The target is an FlxA-like protein from Oxalobacteraceae, or possibly one domain of it. Its site is a helical surface, which a nanobody meets through its CDR3 loop.

Target sequence: MVSSVLSGSARRMELSVSAQDQISMILKSIKGLRKKVVLLQKQLMEETDPQARVLLSKQIQDLQNTIALLERQIAQIEEAERRRAQMRQQAQLDMAAEHKRREQ

Starting nanobody: EVQLLESGGGLVQPGGSLRLSCAASGRTFSIDAMGWFRQAPGKGREFVATIRWSDGSTYYGDSVKGRFTISRDNSKNTAYLQMNSLRAEDTAVYYCAASTIMTSSYPLEEAYDYWGQGTQVTVSS

Modelled complex:
């Protein structure tokens, strides 16, 4: 449930519905990948065959690289939303300042 | 691989106070944030509060801002939720949650990958 009840932070309230949906979907993917990493790490701790250990280590690294990419995608969405919110706030401030000048 | 142990729930009168605790164990070095969600009967989970582990920044839901305070103990991997001026509408199961994902979207449930079992808070006369 990603919704308008996201009122815990002024910055987080500025996420559009589309951005919230995108971030939520990516977060679900990351959680799935992290569960796989944990399982493979447990297998690696018990594995004694050198060739099998190399394969497990590569699989873990590949998943960790994918997770890092997905985290970067979230950060890019969050930054874009922050910039959009800053532009709206600046426009509101500019309009208020213009209104005060006209009242003089 | 992170386990969360919640405590501090109970029955309290309107206007009263409670303090919830959530202790993390396991791979706690990976924790980015810890917080609480709550679920009243028949409703979805609602964001309550989160504290970011790296810098202590705090985030609150509108319905609890000014009444609840989230804090942490750096040495115990424990977060605390001080709940003051409790109201009947605060009655819910409170779930501790931990995030190990690199995100600042803390009000989203999906940001949290570890959850406690929940503790009941009942505010009743």
């Amino acid at each position: 449930m990603v919704s308008s009840v996201l009122s815990g932070s002024a910055r987080r309230m500025e996420l559009s519905v589309s951005a919230q949906d995108q971030i939520s979907m990516i977060l679900k993917s990351i959680k799935g990948l992290r569960k796989k990493v944990v399982l493979l790490q447990k297998q690696l701790m018990e594995e004694t065959d050198p060739q099998a250990r190399v394969l497990l280590s590569k699989q873990i690294q590949d998943l960790q690289n994918t997770i890092a990419l997905l985290e970067r995608q979230i950060a890019q969405i969050e930054e874009a939303e922050r910039r959009r919110a800053q532009m709206r706030q600046q426009a509101q401030l500019d309009m208020a300042a213009e209104h005060k000048r006209r009242e003089q | 691989e992170v386990q969360l142990l919640e405590s501090g729930g109970g029955l309290v009168q309107p206007g009263g106070s409670l303090r919830l605790s959530c202790a993390a164990s396991g791979r706690t070095f990976s924790i980015d944030a810890m917080g609480w969600f709550r679920q009243a009967p028949g409703k979805g989970r609602e964001f309550v509060a989160t504290i970011r582990w790296s810098d202590g920044s705090t985030y609150y839901g509108d319905s609890v801002k000014g009444r609840f305070t989230i804090s942490r103990d750096n040495s115990k991997n424990t977060a605390y939720l001080q709940m003051n001026s409790l109201r009947a509408e605060d009655t819910a199961v409170y779930y501790c949650a931990a995030s190990t994902i690199m995100t600042s979207s803390y009000p989203l449930e999906e940001a949290y990958d570890y959850w406690g079992q929940g503790t009941q808070v009942t505010v009743s006369s």

All structures and binding outcomes here are computed, not measured. Numbering runs sequentially along each chain.

Initially, binder Ile101 rests against target Leu27, Ile30 and Lys31, while binder Thr103, Ser104 and Ser105 hydrogen-bond to target Glu78. Each design modifies the incumbent, the best so far, and is compared with it. Substitutions carry forward only when a design becomes the incumbent.

Problem: What does T103I do in CDR3?

Solution: The design ranks far lower. Binder Thr103 touches target Leu27 and hydrogen-bonds to Glu78; with isoleucine, no reliable pose emerges. Losing the hydroxyl is a likely cause.

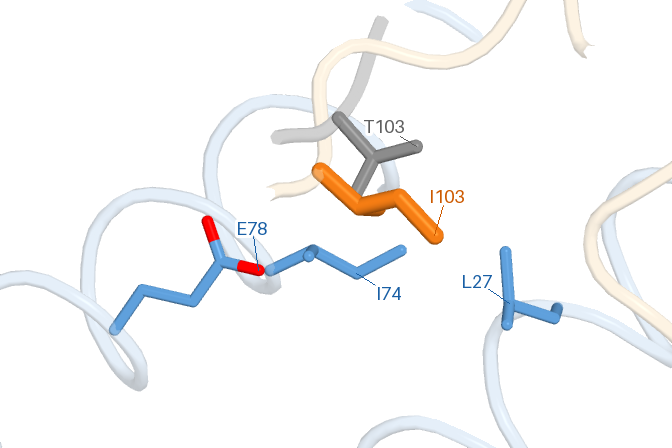
T103I near target Leu27, Ile74 and Glu78, with the old side chain gray, the new orange and target residues blue. These views use one predicted model apiece and draw its polar contacts as dashes; the text counts only contacts that most of the models share.

Problem: How does S30R/T103S/S104N/D113E fare?

Solution: The calculation strongly disfavors it and cannot place the binder confidently. Binder Ser30, in CDR1, and Asp113 have little target contact beforehand, so disturbed bonds from positions 103 and 104 to target Glu78 are plausible, unproven culprits.

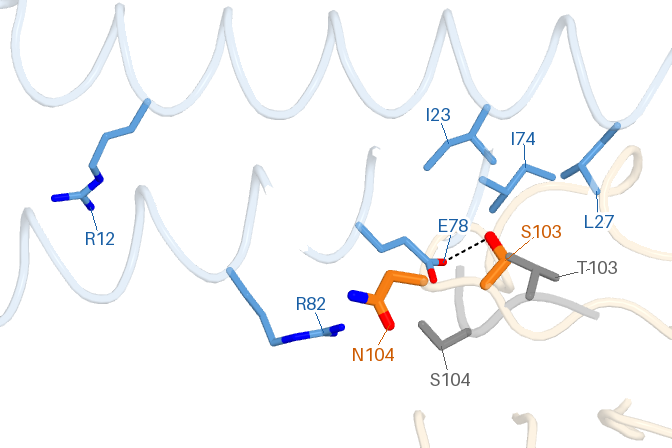
S104N/T103S near target Arg12, Leu27 and Glu78.

Problem: What follows from I101L/L108Q?

Solution: Predicted binding is much weaker, and the pose uncertain. Leucine reshapes the side chain lying against target Leu27 and Ile30, while glutamine puts a polar group where binder Leu108 meets target Ile23. Either could spoil the fit.

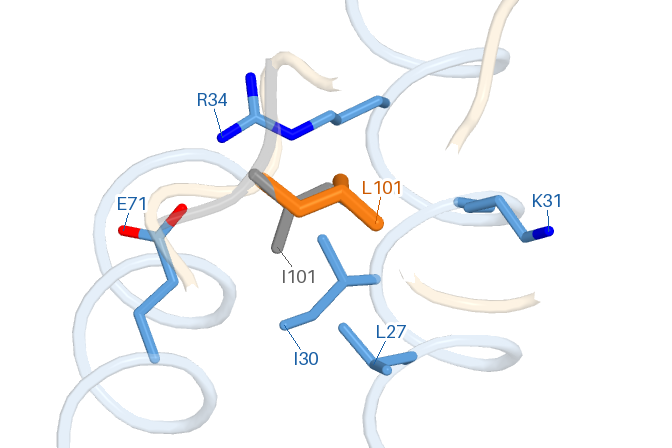
I101L laid onto the earlier pose, beside target Leu27, Ile30 and Lys31.

Problem: Where does I101V/S105T/Y106N/L108M rank?

Solution: Far lower, without a dependable pose. It alters the binder's packing against target Ile23, Leu27 and Ile30 along with a serine bonded to Glu78, so blame cannot be assigned singly.

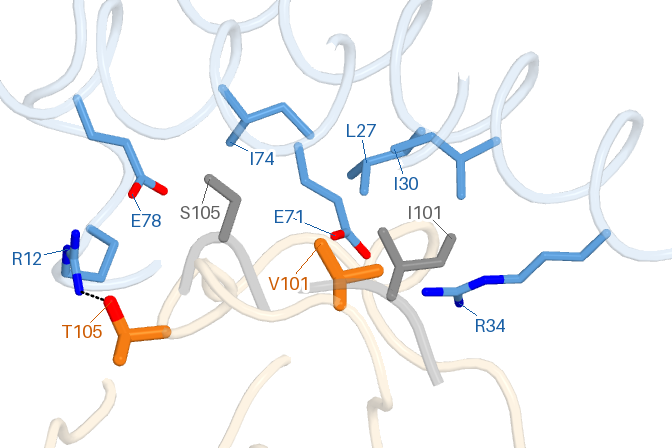
I101V/S105T near target Leu27, Ile30 and Glu78.

Problem: What happens with Y106L/P107W?

Solution: This design ranks higher and becomes the incumbent. Binder Pro107 only grazes target Arg12, whereas tryptophan, in a shifted pose, lies against Arg12 and Leu15 and hydrogen-bonds to Gln20. Its broad ring and NH group may explain the gain. Position 106 makes no lasting contact either way, though its effect is not isolated.

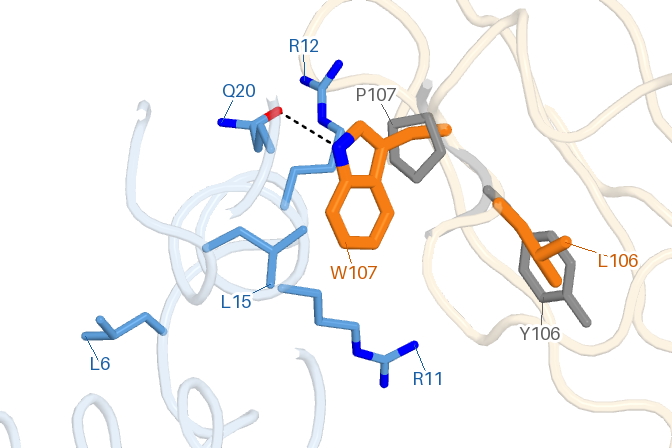
P107W/Y106L near target Arg12, Leu15 and Gln20.

Problem: How does S104Y/S105F/L108T/A111V compare?

Solution: It is heavily disfavored, with no convincing placement. Both binder serines hydrogen-bond to target Glu78, and aromatic rings probably cannot reproduce those close bonds. The other two replaced residues only brush the target.

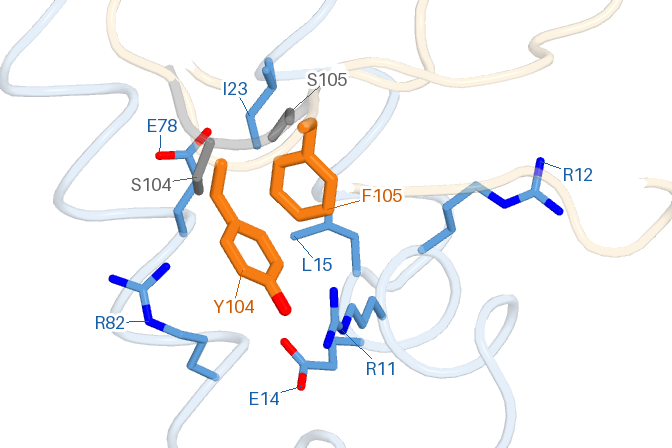
S105F/S104Y laid onto the earlier pose, near target Ile23, Glu78 and Arg82.

Problem: What comes of T103D/S104R/Y112D/D113Y?

Solution: The ranking falls sharply, and the pose is unresolved. Aspartate at 103 would bring negative charge toward target Glu78, while tyrosine cannot keep the salt bridge from binder Asp113 to target Arg34. Both may contribute.

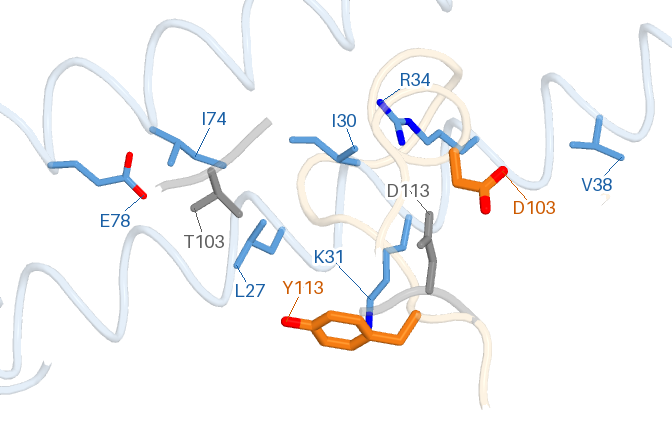
D113Y/T103D laid onto the earlier pose, near target Lys31, Arg34 and Glu78.

Problem: What about S104R/S105K/E109Q/Y112N?

Solution: It is predicted to bind far more weakly. Positive side chains might seem suited to target Glu78, but they replace serines already bonded to it. With several substitutions and no trustworthy pose, the cause stays open.

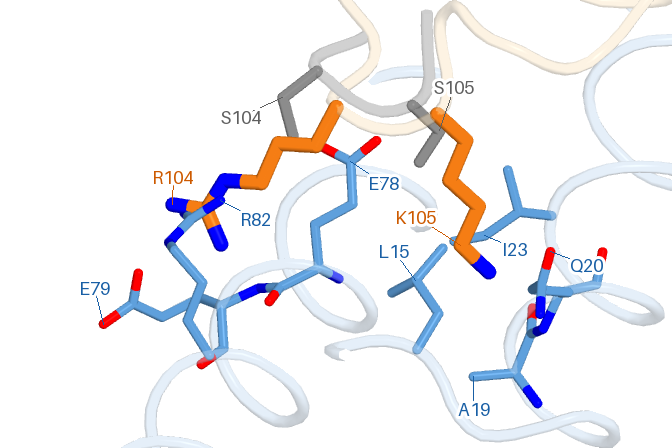
S104R/S105K laid onto the earlier pose, near target Gln20, Glu78 and Arg82.

Problem: How is I101Y/M102K/T103F/W107V judged?

Solution: It ranks far lower and finds no credible pose. Tyrosine may crowd target Leu27 and Ile30, phenylalanine lacks the hydroxyl for Glu78, and valine cannot match tryptophan's reach. Any attraction between binder Lys102 and target Glu71 apparently fails to compensate.

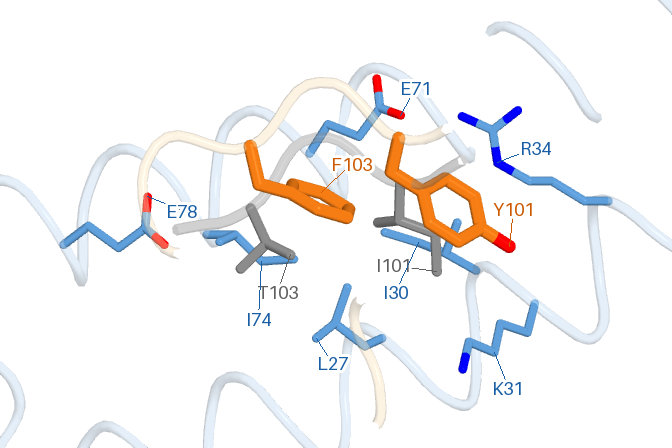
I101Y/T103F near target Leu27, Ile30 and Glu78.

Problem: What does T100N/S104N change?

Solution: The design ranks lower. Both binder positions keep their backbone hydrogen bonds, to target Arg34 and Glu78 respectively, but lose their side-chain ones, suggesting that the amides fit less well than the hydroxyls. Binder Glu110 also loses contacts with target Ser24 and Lys31.

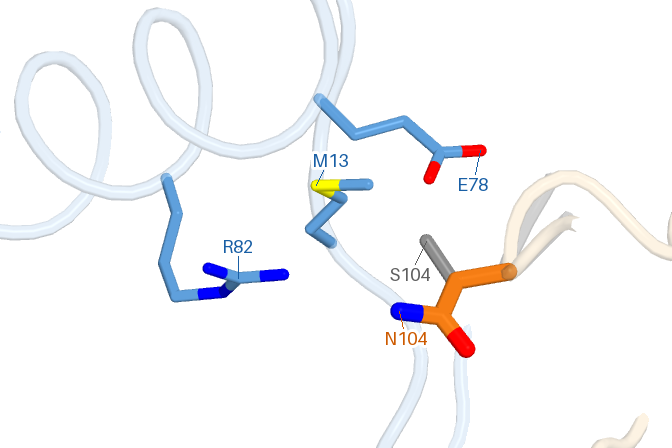
S104N near target Met13, Glu78 and Arg82.

Problem: What does I101T do alone?

Solution: The ranking is about level, so the incumbent stays. Threonine keeps contact with target Leu27, gives up Ile30 and Lys31, touches Glu71 and hydrogen-bonds to Arg34. Gains and losses seem to cancel.

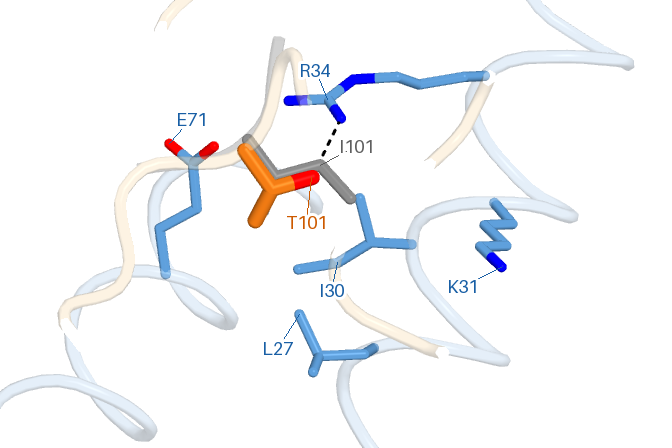
I101T near target Leu27, Ile30, Lys31 and Arg34.

Problem: Where does D32K/T100L/S104D/S105K land?

Solution: Favored by the calculation, it becomes the incumbent. The pose shifts, and binder Asp104 forms a salt bridge with target Arg82, despite sitting near the like-charged Glu78. Binder Lys105 lies along target Gln20 and Ile23 and pairs with Glu81. Binder Leu100 trades hydrogen bonds to target Arg34 for packing, while Lys32 in CDR1 makes no stable contact. The new charge pairs plausibly outweigh lost contacts, including those with target Glu71 and Leu15, but no substitution is tested alone.

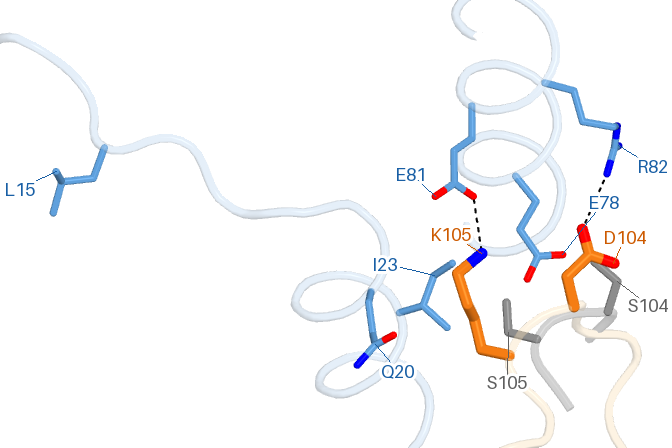
S105K/S104D near target Ile23, Glu78, Glu81 and Arg82.

Problem: What does I101T do on this background?

Solution: It is now predicted to bind more tightly and becomes the incumbent. Threonine again keeps target Leu27 and exchanges Ile30 for a hydrogen bond to Arg34, and binder Leu100 gains a backbone bond to that arginine. The exchange may cost less here because isoleucine no longer packs against target Lys31.

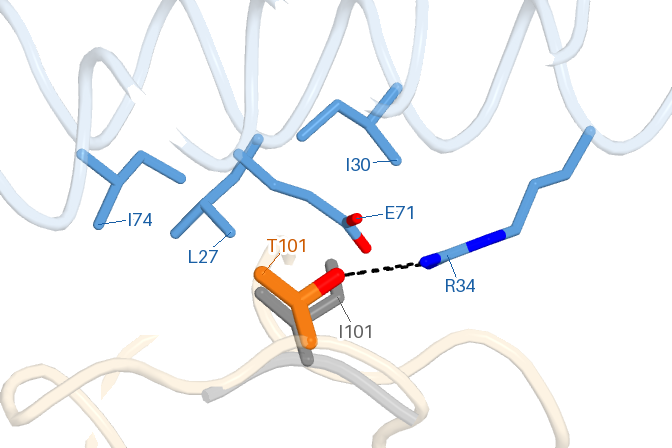
I101T near target Leu27, Ile30 and Arg34.

Problem: How does T101P/K105Q/E110Q/Y112R perform?

Solution: It ranks much lower. The binder adopts a different pose, where none of these positions holds a contact. Losing threonine's bond to target Arg34 and lysine's charge pair with Glu81 may help dislodge the loop.

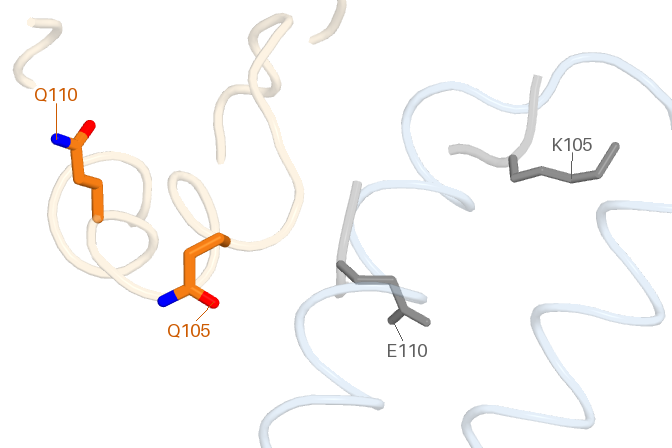
E110Q/K105Q, with the previous binder laid onto the new pose.

Problem: What results from T101I/D104R/K105S/W107S?

Solution: Expected binding is far weaker. In a shifted pose, binder Arg104 faces the like-charged target Arg82, and binder Ser105 bonds to target Glu78 instead of bridging to Glu81. Binder Ile101 regains target Ile30 but loses the Arg34 bond, and position 107 lets go of target Gln20. The missing salt bridges probably matter, though the effects are entangled.

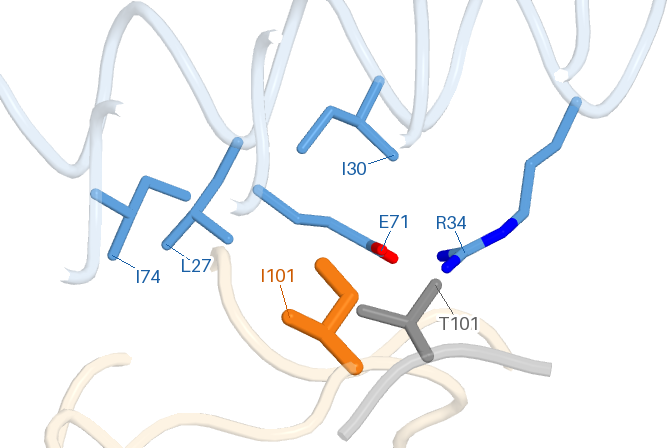
T101I near target Leu27, Ile30 and Arg34.

Problem: What is the effect of E109W?

Solution: The ranking hardly moves, and the incumbent remains. Glutamate and tryptophan alike merely skim target Lys31, so the larger ring seems to find little to grip.

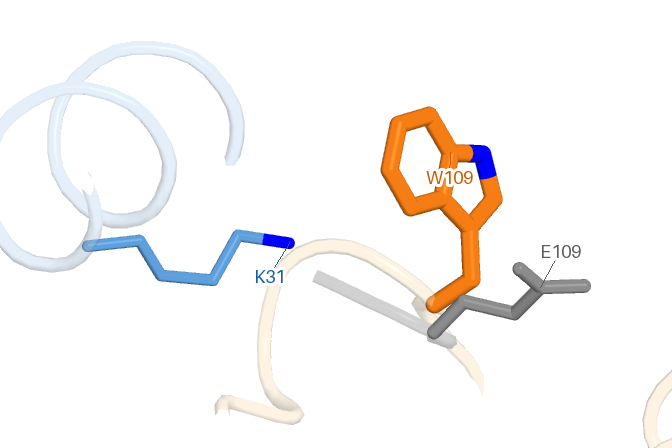
E109W beside target Lys31.

Problem: How does E110T/A111Y turn out?

Solution: The calculation disfavors it by a wide margin and yields no reliable pose. Binder Glu110 stretches along target Ser24, Leu27 and Lys28, hydrogen-bonding to Ser24. Threonine may be too short for that role, or tyrosine too bulky where alanine just reaches Leu27.

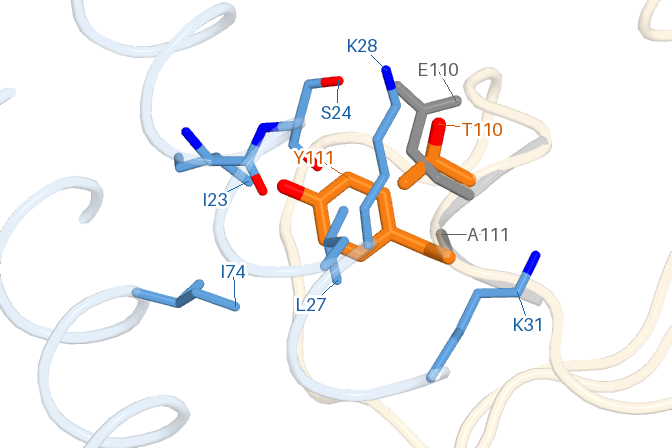
E110T/A111Y laid onto the earlier pose, near target Ser24, Leu27 and Lys28.

The best design overall carries D32K/T100L/I101T/S104D/S105K/Y106L/P107W and ranks far higher than the start.

Final sequence: EVQLLESGGGLVQPGGSLRLSCAASGRTFSIKAMGWFRQAPGKGREFVATIRWSDGSTYYGDSVKGRFTISRDNSKNTAYLQMNSLRAEDTAVYYCAASLTMTDKLWLEEAYDYWGQGTQVTVSS

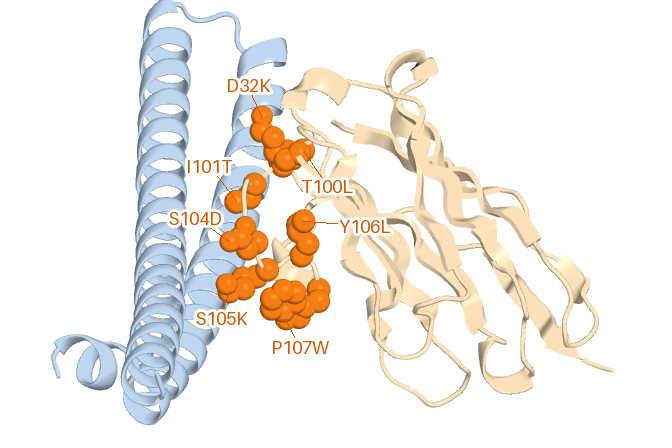
The final complex, with the target pale blue, the binder pale orange and side chains that differ from the start as orange spheres.

The predictions favor a CDR3 that combines packing around target Ile23 and Leu27 with well-placed polar partners. Binder Leu100, Thr101 and Asp113 engage target Arg34 through packing, hydrogen bonds and a salt bridge. Threonine at 103 supplies a hydroxyl for target Glu78, an acid at 104 meets target Arg82, and a long, positive side chain at 105 reaches target Glu81. Binder Trp107 and Leu108 provide bulk against target Gln20, binder Glu110 spans target Ser24, Leu27 and Lys28, and the backbone at 112 bonds to target Lys31.

The calculations argue against isoleucine at 103. They also disfavor designs with aromatics at 101 or 103 to 105, arginine at 104, or replacements for Glu110, although those substitutions appear only in combinations.